# Antibody Fv mutants against a Cellvibrio acyl carrier protein

Target, acyl carrier protein from Cellvibrio: MIHTRDSLLTRIADILQEQFDVEPGSITLDSRLREDLDIDSIDAVNLMIELKSITAKQITLENFHQVKTIGDLIDAILAFLSQENAQGQAAH

Starting Fv, with the heavy chain (HC) and light chain (LC) each numbered sequentially: VH: QVQLQQSGAELMKPGASVKISCKATGYAFTKLDMAWVKQRPGHGLEWIGEIDPQYGNTNYNEKFKGKATFTADTSSNTAYMQLSSLTSEDSAVYYCARLIHLFLIFDYWGQGTTLTVSS VL: DIQMTQTTSSLSASLGDRVTISCRASQDISNLLNWYQQKPDGTVKLLIYYTSNLQSGVPSRFSGSGSGTDYSLTISNLEQEDIATYFCQQGGSYPITFGGGTKLEIK

Backbone model:
Amino acid sequence: MIHTRDSLLTRIADILQEQFDVEPGSITLDSRLREDLDIDSIDAVNLMIELKSITAKQITLENFHQVKTIGDLIDAILAFLSQENAQGQAAH
Amino acid sequence: QVQLQQSGAELMKPGASVKISCKATGYAFTKLDMAWVKQRPGHGLEWIGEIDPQYGNTNYNEKFKGKATFTADTSSNTAYMQLSSLTSEDSAVYYCARLIHLFLIFDYWGQGTTLTVSS
Amino acid sequence: DIQMTQTTSSLSASLGDRVTISCRASQDISNLLNWYQQKPDGTVKLLIYYTSNLQSGVPSRFSGSGSGTDYSLTISNLEQEDIATYFCQQGGSYPITFGGGTKLEIK
Repeated sequence: MIHTRDSLLTRIADILQEQFDVEPGSITLDSRLREDLDIDSIDAVNLMIELKSITAKQITLENFHQVKTIGDLIDAILAFLSQENAQGQAAH
Repeated sequence: QVQLQQSGAELMKPGASVKISCKATGYAFTKLDMAWVKQRPGHGLEWIGEIDPQYGNTNYNEKFKGKATFTADTSSNTAYMQLSSLTSEDSAVYYCARLIHLFLIFDYWGQGTTLTVSS
Repeated sequence: DIQMTQTTSSLSASLGDRVTISCRASQDISNLLNWYQQKPDGTVKLLIYYTSNLQSGVPSRFSGSGSGTDYSLTISNLEQEDIATYFCQQGGSYPITFGGGTKLEIK
């Protein structure tokens, strides 16, 4: 699976429109999950799990403590996947 | 290491205002929200609200709108809570706590500030 | 608003015991449940976040479990320093709400 800022933004936008009724024009990298999009913590966790980029058990403070915008969420996911690649390569 | 140092105990009369401070060290002050929590005997812990020190936007518990006002000074890494029109119901211990906004976790707490309001 | 209930307000146990403290949410909070320890001097610390993750520096004798509306904190091999009041808190939605607390005493 290819993980880029654009591919994650597209997938996040699809989920937000289909499952959370978010207006497409309001979905940008600068959109704030809570204040702009009305996405609460439960929604954010479900969104991350729906992306299949992270499991519920992998959600930790180290990886996601500074996330407020869609751009922040994407960057945190990409950083987590890069970290997992380095560790997983030693195990595989 | 993260440390939140609060101002000292306050003894106030009804109708006055008070400002409680919370100085943050050990992390980038503007990167995380600062929240405030009230503790009274018989009422447990109550979330008052939080401020984003970077942008100054606030979120208040509806119960405390008009009672509490948050500010932050990024030059001194200090958050403030002002309580106005004090009554005996405002007598409590008040904590500042660092808020992990995505999951609503209070990961580090100040030592608490005791406020006593008496006539 | 999501109500958080800790039905046991105080609990006595002996050193070395296993203690379980319960917390119930008024609706499903999808494991967004945190636990805090308040020492007798008023000091508050995060113990567990997201149901079962230990905060840095917390002893491994603390553990958390649960799902949906029912959650618990377990302290194995109880020590004198564990005398405190324990609060649960939901992180699922605003307003942020806490349980009423469970005061743990050593017999």

All structures and outcomes are computed predictions, and none is confirmed by experiment.

## HC K31L + LC N53Y

HC K31 grazes target Q66, and LC N53 grazes target I59. With both changes, the predicted association seems to deteriorate relative to the starting design, which is kept.

LC Y53 lies against target K57 and hydrogen-bonds to its backbone, while HC L31 remains marginal. However, HC H101 and L102 lose their backbone hydrogen bonds to target R34, and HC L104 loses its packing there. These losses may outweigh the peripheral gain.

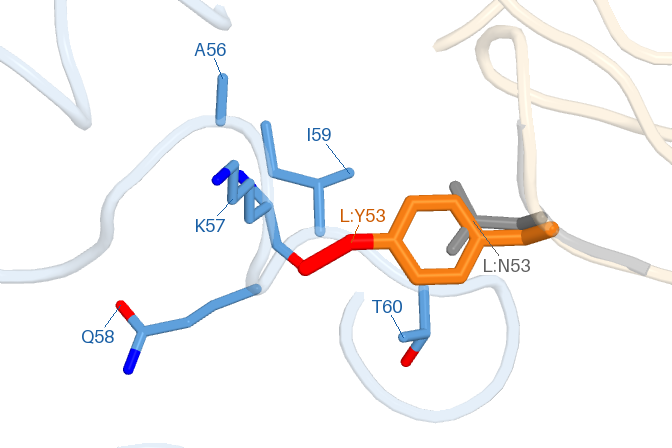
LC N53Y near target K57 and I59, with the old side chain gray, the new one orange and target residues blue. These views use one predicted model apiece and draw its polar contacts as dashes; the text follows the consensus of the predictions, so the two can differ.

## HC D52T + HC L104V

HC D52 forms a salt bridge with target K68, and HC L104 rests against target R34. Carrying both changes, the Fv is predicted to be a far weaker binder than the starting design, and both are dropped.

The mutant cannot be placed reliably on the target. Threonine removes the charge facing K68 and valine shortens the reach toward R34, so either could be responsible.

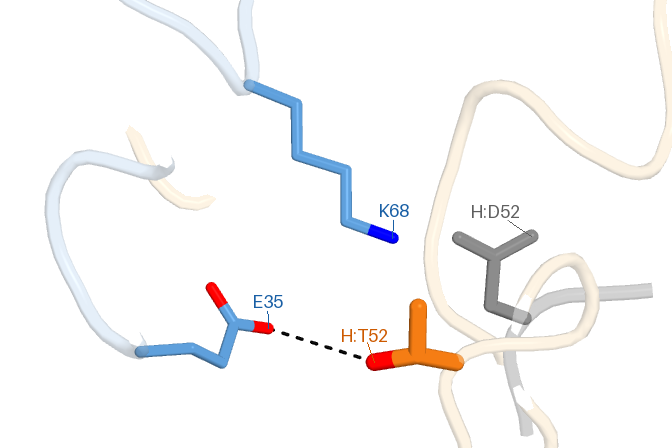
HC D52T with target E35 and K68.

## LC G91N + LC G92N

LC G91 makes a backbone hydrogen bond to target S41, and LC G92 skims target D40, S41 and I42. Predicted affinity increases following these changes, and the mutant becomes the best design so far.

LC N91 keeps the hydrogen bond, and LC N92 only brushes S41. Elsewhere, HC H101 gains a hydrogen bond to target E35, HC L102 reaches target L33 and HC F103 reaches target A44, while other contacts of L102 and F103 lapse. Replacing the flexible glycines may help indirectly by repositioning the neighboring CDR-H3 loop.

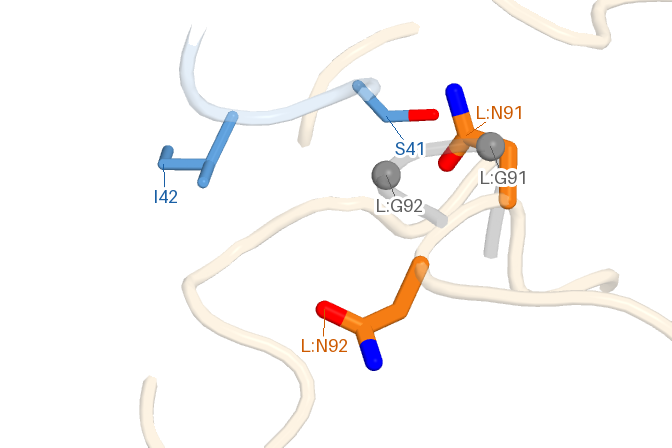
LC G91N + LC G92N beside target S41 and I42.

## HC L32F + HC F106M + LC N92A

HC L32 contacts target H65 and Q66, HC F106 has no persistent target contact, and LC N92 brushes target S41. With these changes, the modelled association seems to improve, and all three are carried forward.

HC F32 covers the same residues with a broader ring, LC A92 meets target I42, and HC M106 stays off the interface. Target K68 gains a backbone hydrogen bond from HC T30 and packing from HC D52, although D52 now approaches the like charge of target E35, and HC I100 and I105 leave target L61. Better packing plausibly contributes, but no single change can be credited.

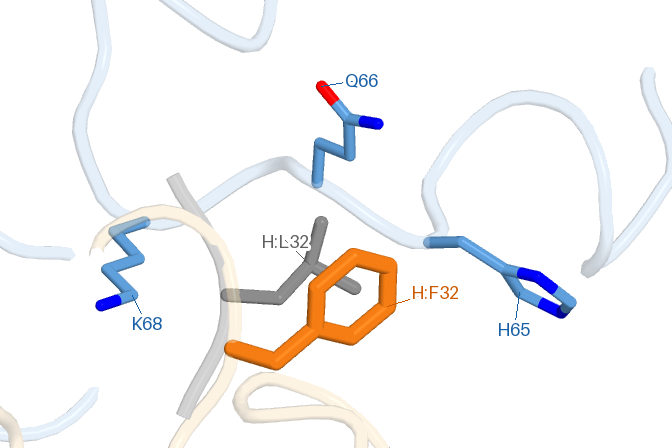
HC L32F with target H65, Q66 and K68.

## HC T30Y + LC L32E

HC T30 hydrogen-bonds through its backbone to target K68, and LC L32 lies against target S41 and I42. This mutant is predicted to bind about as well as the best design so far, and is not retained.

HC Y30 preserves the backbone bond, which needs no particular side chain. LC E32 keeps the packing and adds hydrogen bonds to S41 and the I42 backbone, while LC A92 loses I42. The new bonds may only repay the cost of stripping water from a carboxylate.

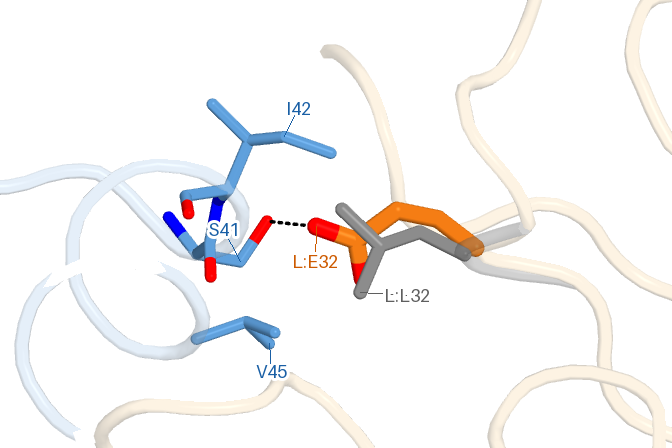
LC L32E with target S41, I42 and V45.

## HC F32T

HC F32 covers target H65 and Q66. Following this change, computed affinity decreases relative to the best design so far, so phenylalanine stays.

HC T32 hydrogen-bonds to the H65 backbone but gives up the ring's packing. HC R98 meets H65 and HC I100 and I105 return to target L61, while HC T30 and D52 lose contacts with target K68. A large side chain here appears to support a more favorable seating of the HC.

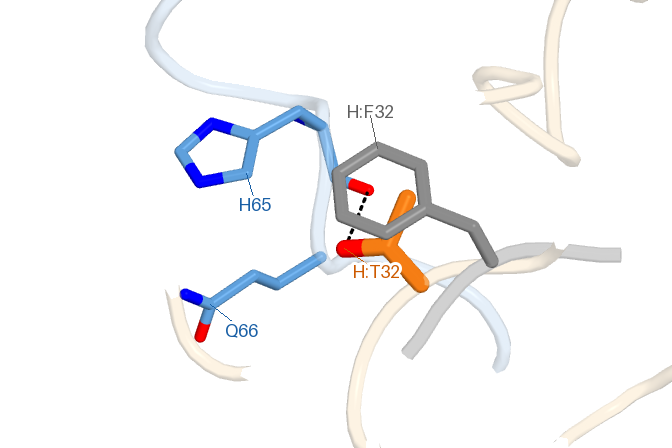
HC F32T beside target H65 and Q66.

## HC H101N + LC Y94H

HC H101 hydrogen-bonds to target E35, makes a backbone hydrogen bond to target R34 and lies against target K68. LC Y94 only grazes R34. With both changes, the predicted association seems to hold, and neither is adopted.

HC N101 reproduces the histidine's interactions, and LC H94 remains marginal. The amide of asparagine can donate a hydrogen bond much as histidine does, which probably explains the tolerance.

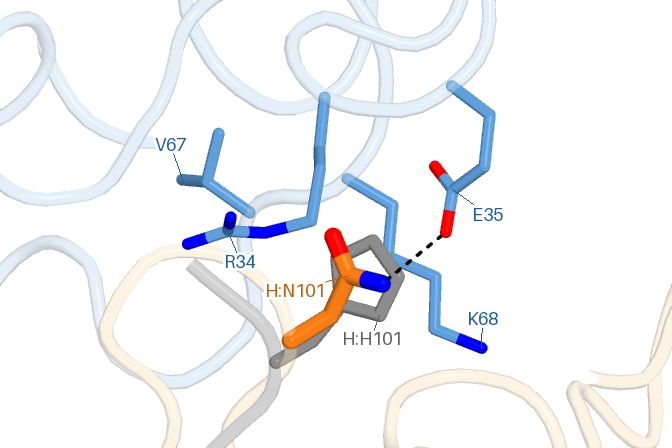
HC H101N among target R34, E35, V67 and K68.

## HC F103T

HC F103 sits in a hydrophobic patch formed by target A44, V45, L61 and F64. Carrying threonine, the Fv is expected to bind much like the best design so far, which stays in place.

HC T103 makes only glancing contact with target R34, S41 and L61. Losing so much nonpolar packing would ordinarily be costly, and the contacts do not explain the result.

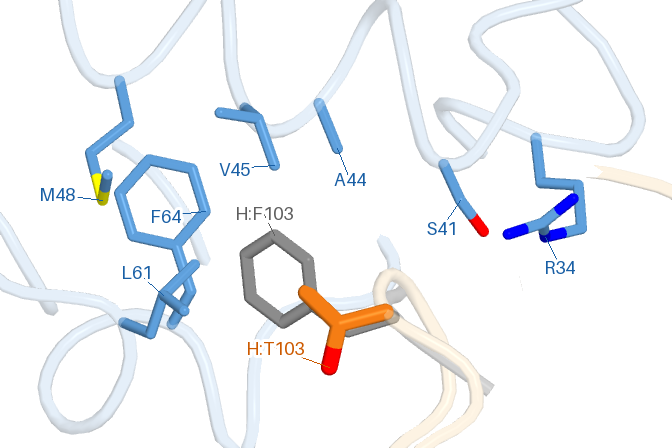
HC F103T with target S41, A44, V45, L61 and F64.

## LC Y49K

The framework residue LC Y49 rests against target L61 and hydrogen-bonds to target E62. Predicted affinity is maintained following the change, which is not carried forward.

LC K49 forms a salt bridge with E62 but gives up L61, and HC N57 loses its hydrogen bond to target R32. The charge pair may roughly balance these losses.

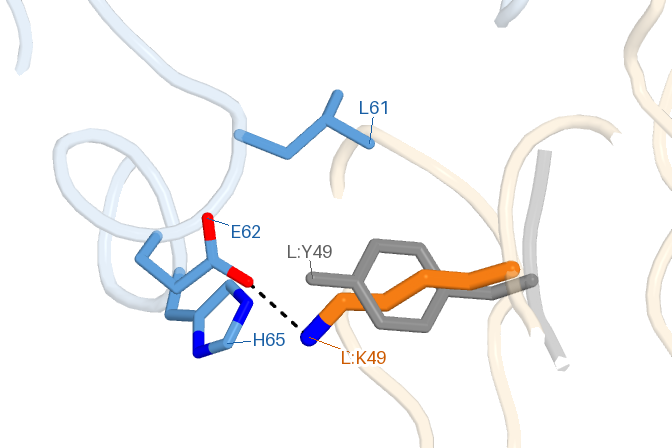
LC Y49K near target L61, E62 and H65.

## HC Q54E + HC N57T + HC H101L

HC Q54 skims target K68, and HC N57 hydrogen-bonds to target R32 and E35. HC H101 engages target R34, E35 and K68. With these changes, the modelled association seems to deteriorate sharply, and the best design so far stands.

HC E54 has no lasting contact, and HC T57 only brushes its former partners. HC L101 stays with R34 but loses E35 and K68. Target E35 thus loses hydrogen-bond partners while acidic HC D33 sits close by, a likely penalty that cannot be assigned to one change.

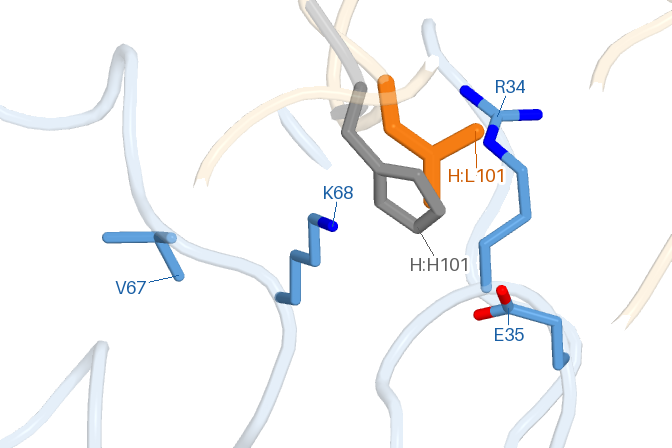
HC H101L with target R34, E35 and K68.

## HC F32S

HC F32 lays its ring against target H65 and Q66. Carrying serine, the Fv is predicted to be a weaker binder than the best design so far, and the change is dropped.

HC S32 behaves like threonine, bonding to the H65 backbone while the same contacts with target K68 disappear. The agreement suggests that a small hydroxyl side chain cannot replace broad packing here.

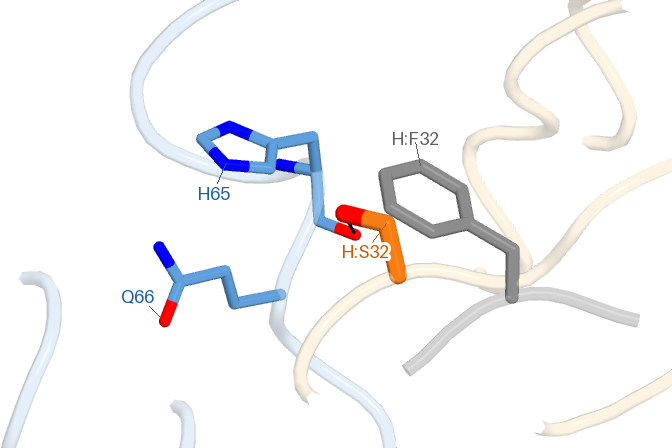
HC F32S beside target H65 and Q66.

## HC Y55R + HC L104F + LC N53Q

HC Y55 lies against target R32 and HC L104 against target R34, while LC N53 grazes target L61. Computed affinity falls steeply following these changes, and none is kept.

No dependable binding arrangement emerges. Arginine could be repelled by target R32 and K68, and phenylalanine could fit poorly beside R34, but this mutant does not separate the possibilities.

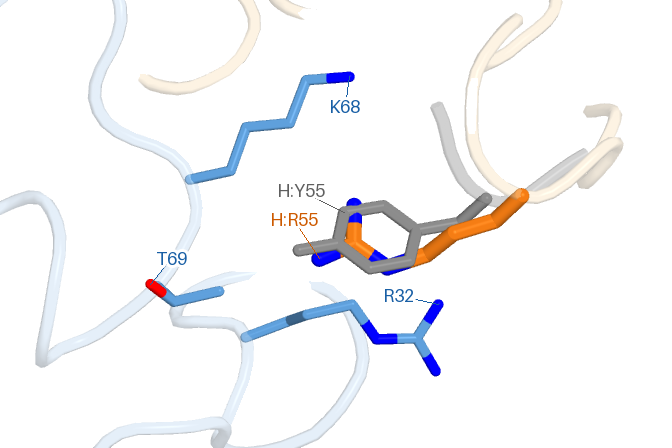
HC Y55R near target R32, K68 and T69.

## HC L102I

HC L102 nestles among target L33, A44 and V67 and makes backbone hydrogen bonds to target R34 and S41. With isoleucine, the predicted association seems to hold, leaving the best design so far unchanged.

HC I102 retains L33, A44 and the R34 bond but loses V67 and the S41 bond. An aliphatic side chain of equal size apparently fills enough of the pocket despite its different branching.

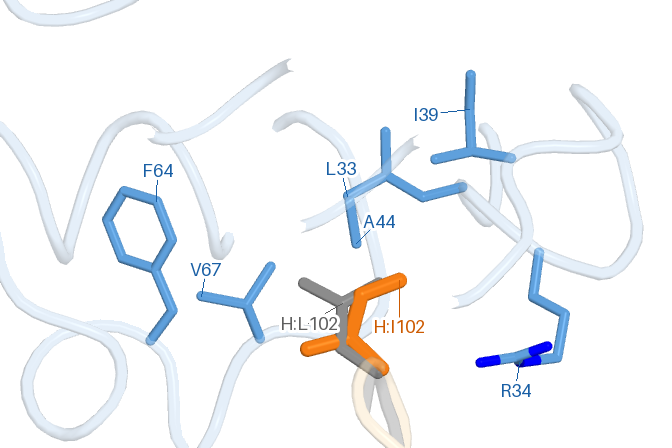
HC L102I among target L33, R34, A44 and V67.

## HC Q54N + HC N57S + HC L104Y

HC Q54 skims target K68, HC N57 hydrogen-bonds to target R32 and E35, and HC L104 contacts target R34. This mutant is expected to bind about as well as the best design so far, and is not adopted.

HC N54 remains marginal, and HC S57 loses the hydrogen bonds. HC Y104 both lies against R34 and hydrogen-bonds to it, which may compensate. The bonds from position 57 appear dispensable, at least in this combination.

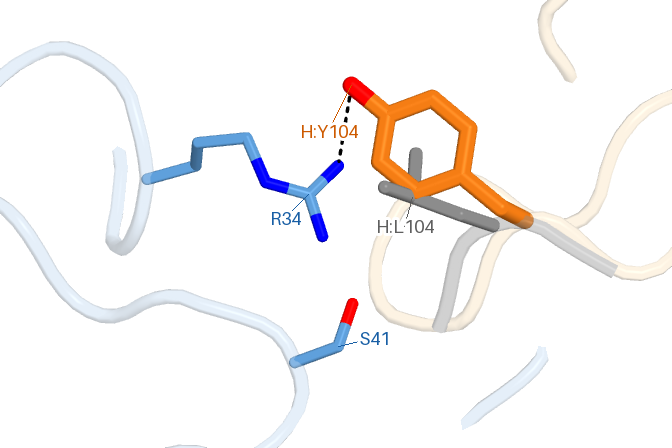
HC L104Y with target R34 and S41.

## HC N57D + HC H101L + LC Y94L

HC N57 bonds to target R32 and E35, HC H101 engages target R34, E35 and K68, and LC Y94 grazes R34. Predicted affinity decreases greatly following these changes, so all are discarded.

HC D57 forms a salt bridge with R32 but no longer bonds to E35, and LC L94 drifts out of contact. HC L101 again keeps R34 and loses E35 and K68. Both mutants containing H101L fare badly, which casts suspicion on leucine in this charged setting, although both also alter HC N57.

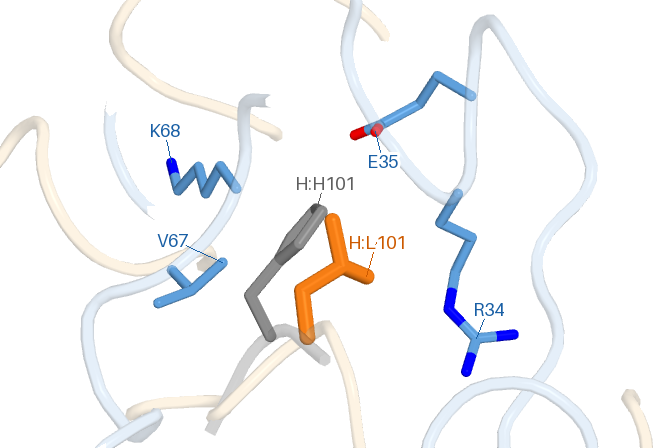
HC H101L among target R34, E35, V67 and K68.

## HC L104F

HC L104 rests against target R34. With phenylalanine alone, the modelled association seems to deteriorate markedly, and leucine is retained.

HC F104 contacts target S41 instead. HC H101 loses its backbone bond to R34, HC N57 its bond to target R32, and HC D52 its packing with target K68. This change could by itself account for the earlier mutant containing it. Bulk alone is an unlikely cause, since tyrosine is tolerated in combination. Its hydroxyl may hold the ring at R34 in a way phenylalanine cannot.

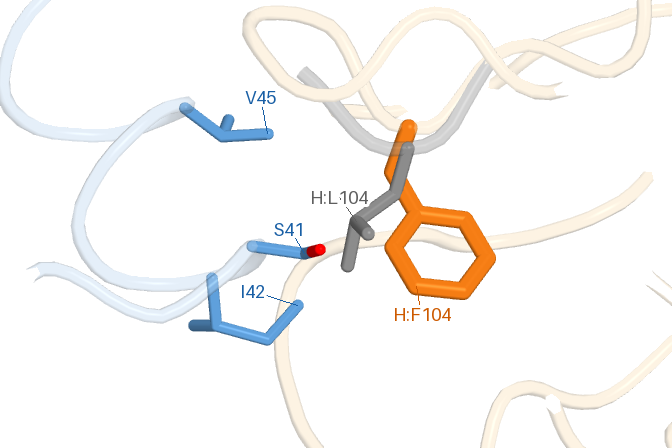
HC L104F near target S41, I42 and V45, with the old binder laid onto the new pose.

## LC S30P

LC S30 lies against target I42. Carrying proline, the Fv is predicted to be a stronger binder than the best design so far, and the change is carried forward.

LC P30 touches the same residue, with no contacts gained or lost elsewhere. Its nonpolar ring probably suits isoleucine better than a hydroxyl does, and it may also stiffen CDR-L1.

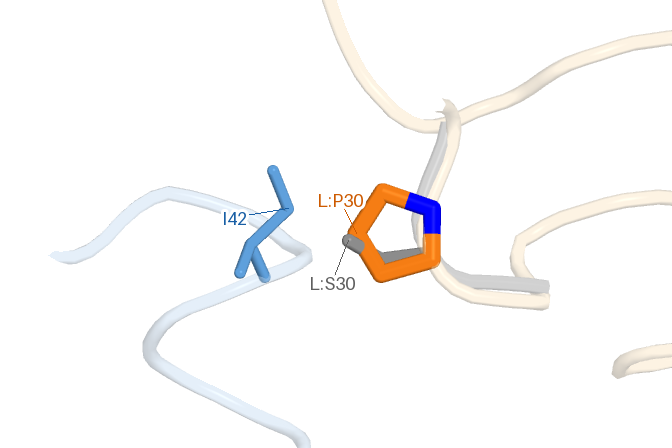
LC S30P beside target I42.

## HC H101E

In the design containing LC P30, HC H101 lies against target K68. Computed affinity decreases following the change to glutamate, so histidine stays.

HC E101 keeps the K68 contact and makes a backbone hydrogen bond to target R34, but brings a negative charge close to target E35, as HC D33 now does too. HC K31 loses target Q66, and LC A92 loses target I42. Repulsion from E35 is the likely cost.

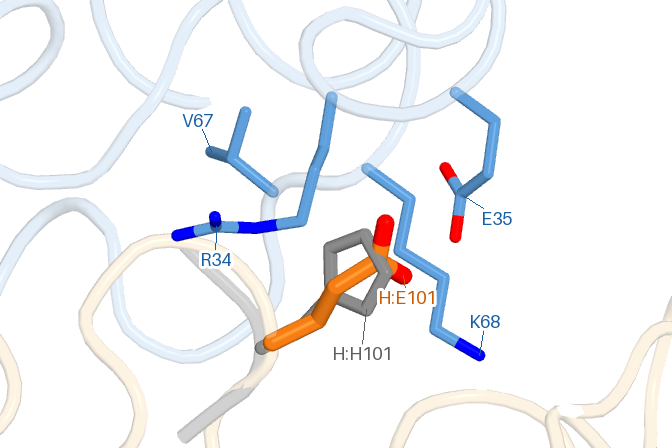
HC H101E with target R34, E35 and K68.

## Final design

The best design overall carries HC L32F + HC F106M + LC S30P + LC G91N + LC G92A. It is predicted to bind far better than the starting design, with a confidently modelled interface.

Final sequence: VH: QVQLQQSGAELMKPGASVKISCKATGYAFTKFDMAWVKQRPGHGLEWIGEIDPQYGNTNYNEKFKGKATFTADTSSNTAYMQLSSLTSEDSAVYYCARLIHLFLIMDYWGQGTTLTVSS VL: DIQMTQTTSSLSASLGDRVTISCRASQDIPNLLNWYQQKPDGTVKLLIYYTSNLQSGVPSRFSGSGSGTDYSLTISNLEQEDIATYFCQQNASYPITFGGGTKLEIK

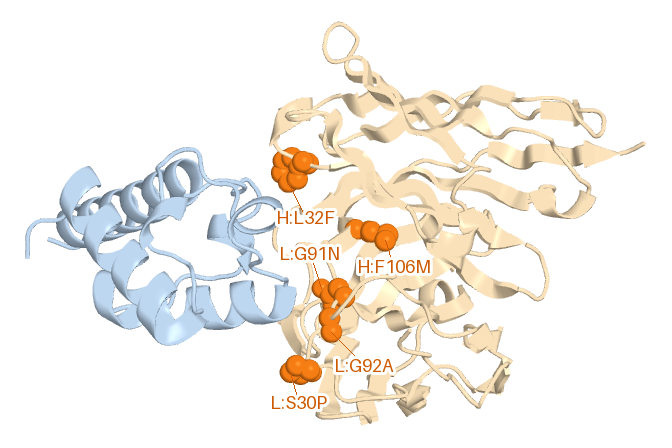
The whole final complex, with the target pale blue, the binder pale orange and side chains that differ from the start as orange spheres.

## What the predictions favor

The predictions favor broad packing against target H65 and Q66, where phenylalanine at HC 32 outperforms serine and threonine. Target I42 suits compact nonpolar neighbors, most clearly proline at LC 30. Alanine at LC 92 and asparagine at LC 91 also appear in improved designs, though neither is isolated.

CDR-H3 supplies the center of the interface. HC 102 takes leucine or isoleucine against target L33 and A44, with a backbone bond to target R34. HC 104 accepts leucine beside R34, or tyrosine in the combination tested. HC F103 fills the neighboring hydrophobic patch, yet threonine does about as well.

The charged region around target E35 and K68 favors a neutral hydrogen-bond donor at HC 101, either histidine or asparagine. The salt bridges from HC D33 and D52 to K68 persist in the final design and seem worth preserving, although neither is tested alone.

The predictions argue against small polar residues at HC 32, phenylalanine at HC 104, and glutamate or probably leucine at HC 101. They also give little reason to pursue extra peripheral hydrogen bonds or salt bridges at the expense of established contacts around target R34, E35 and K68.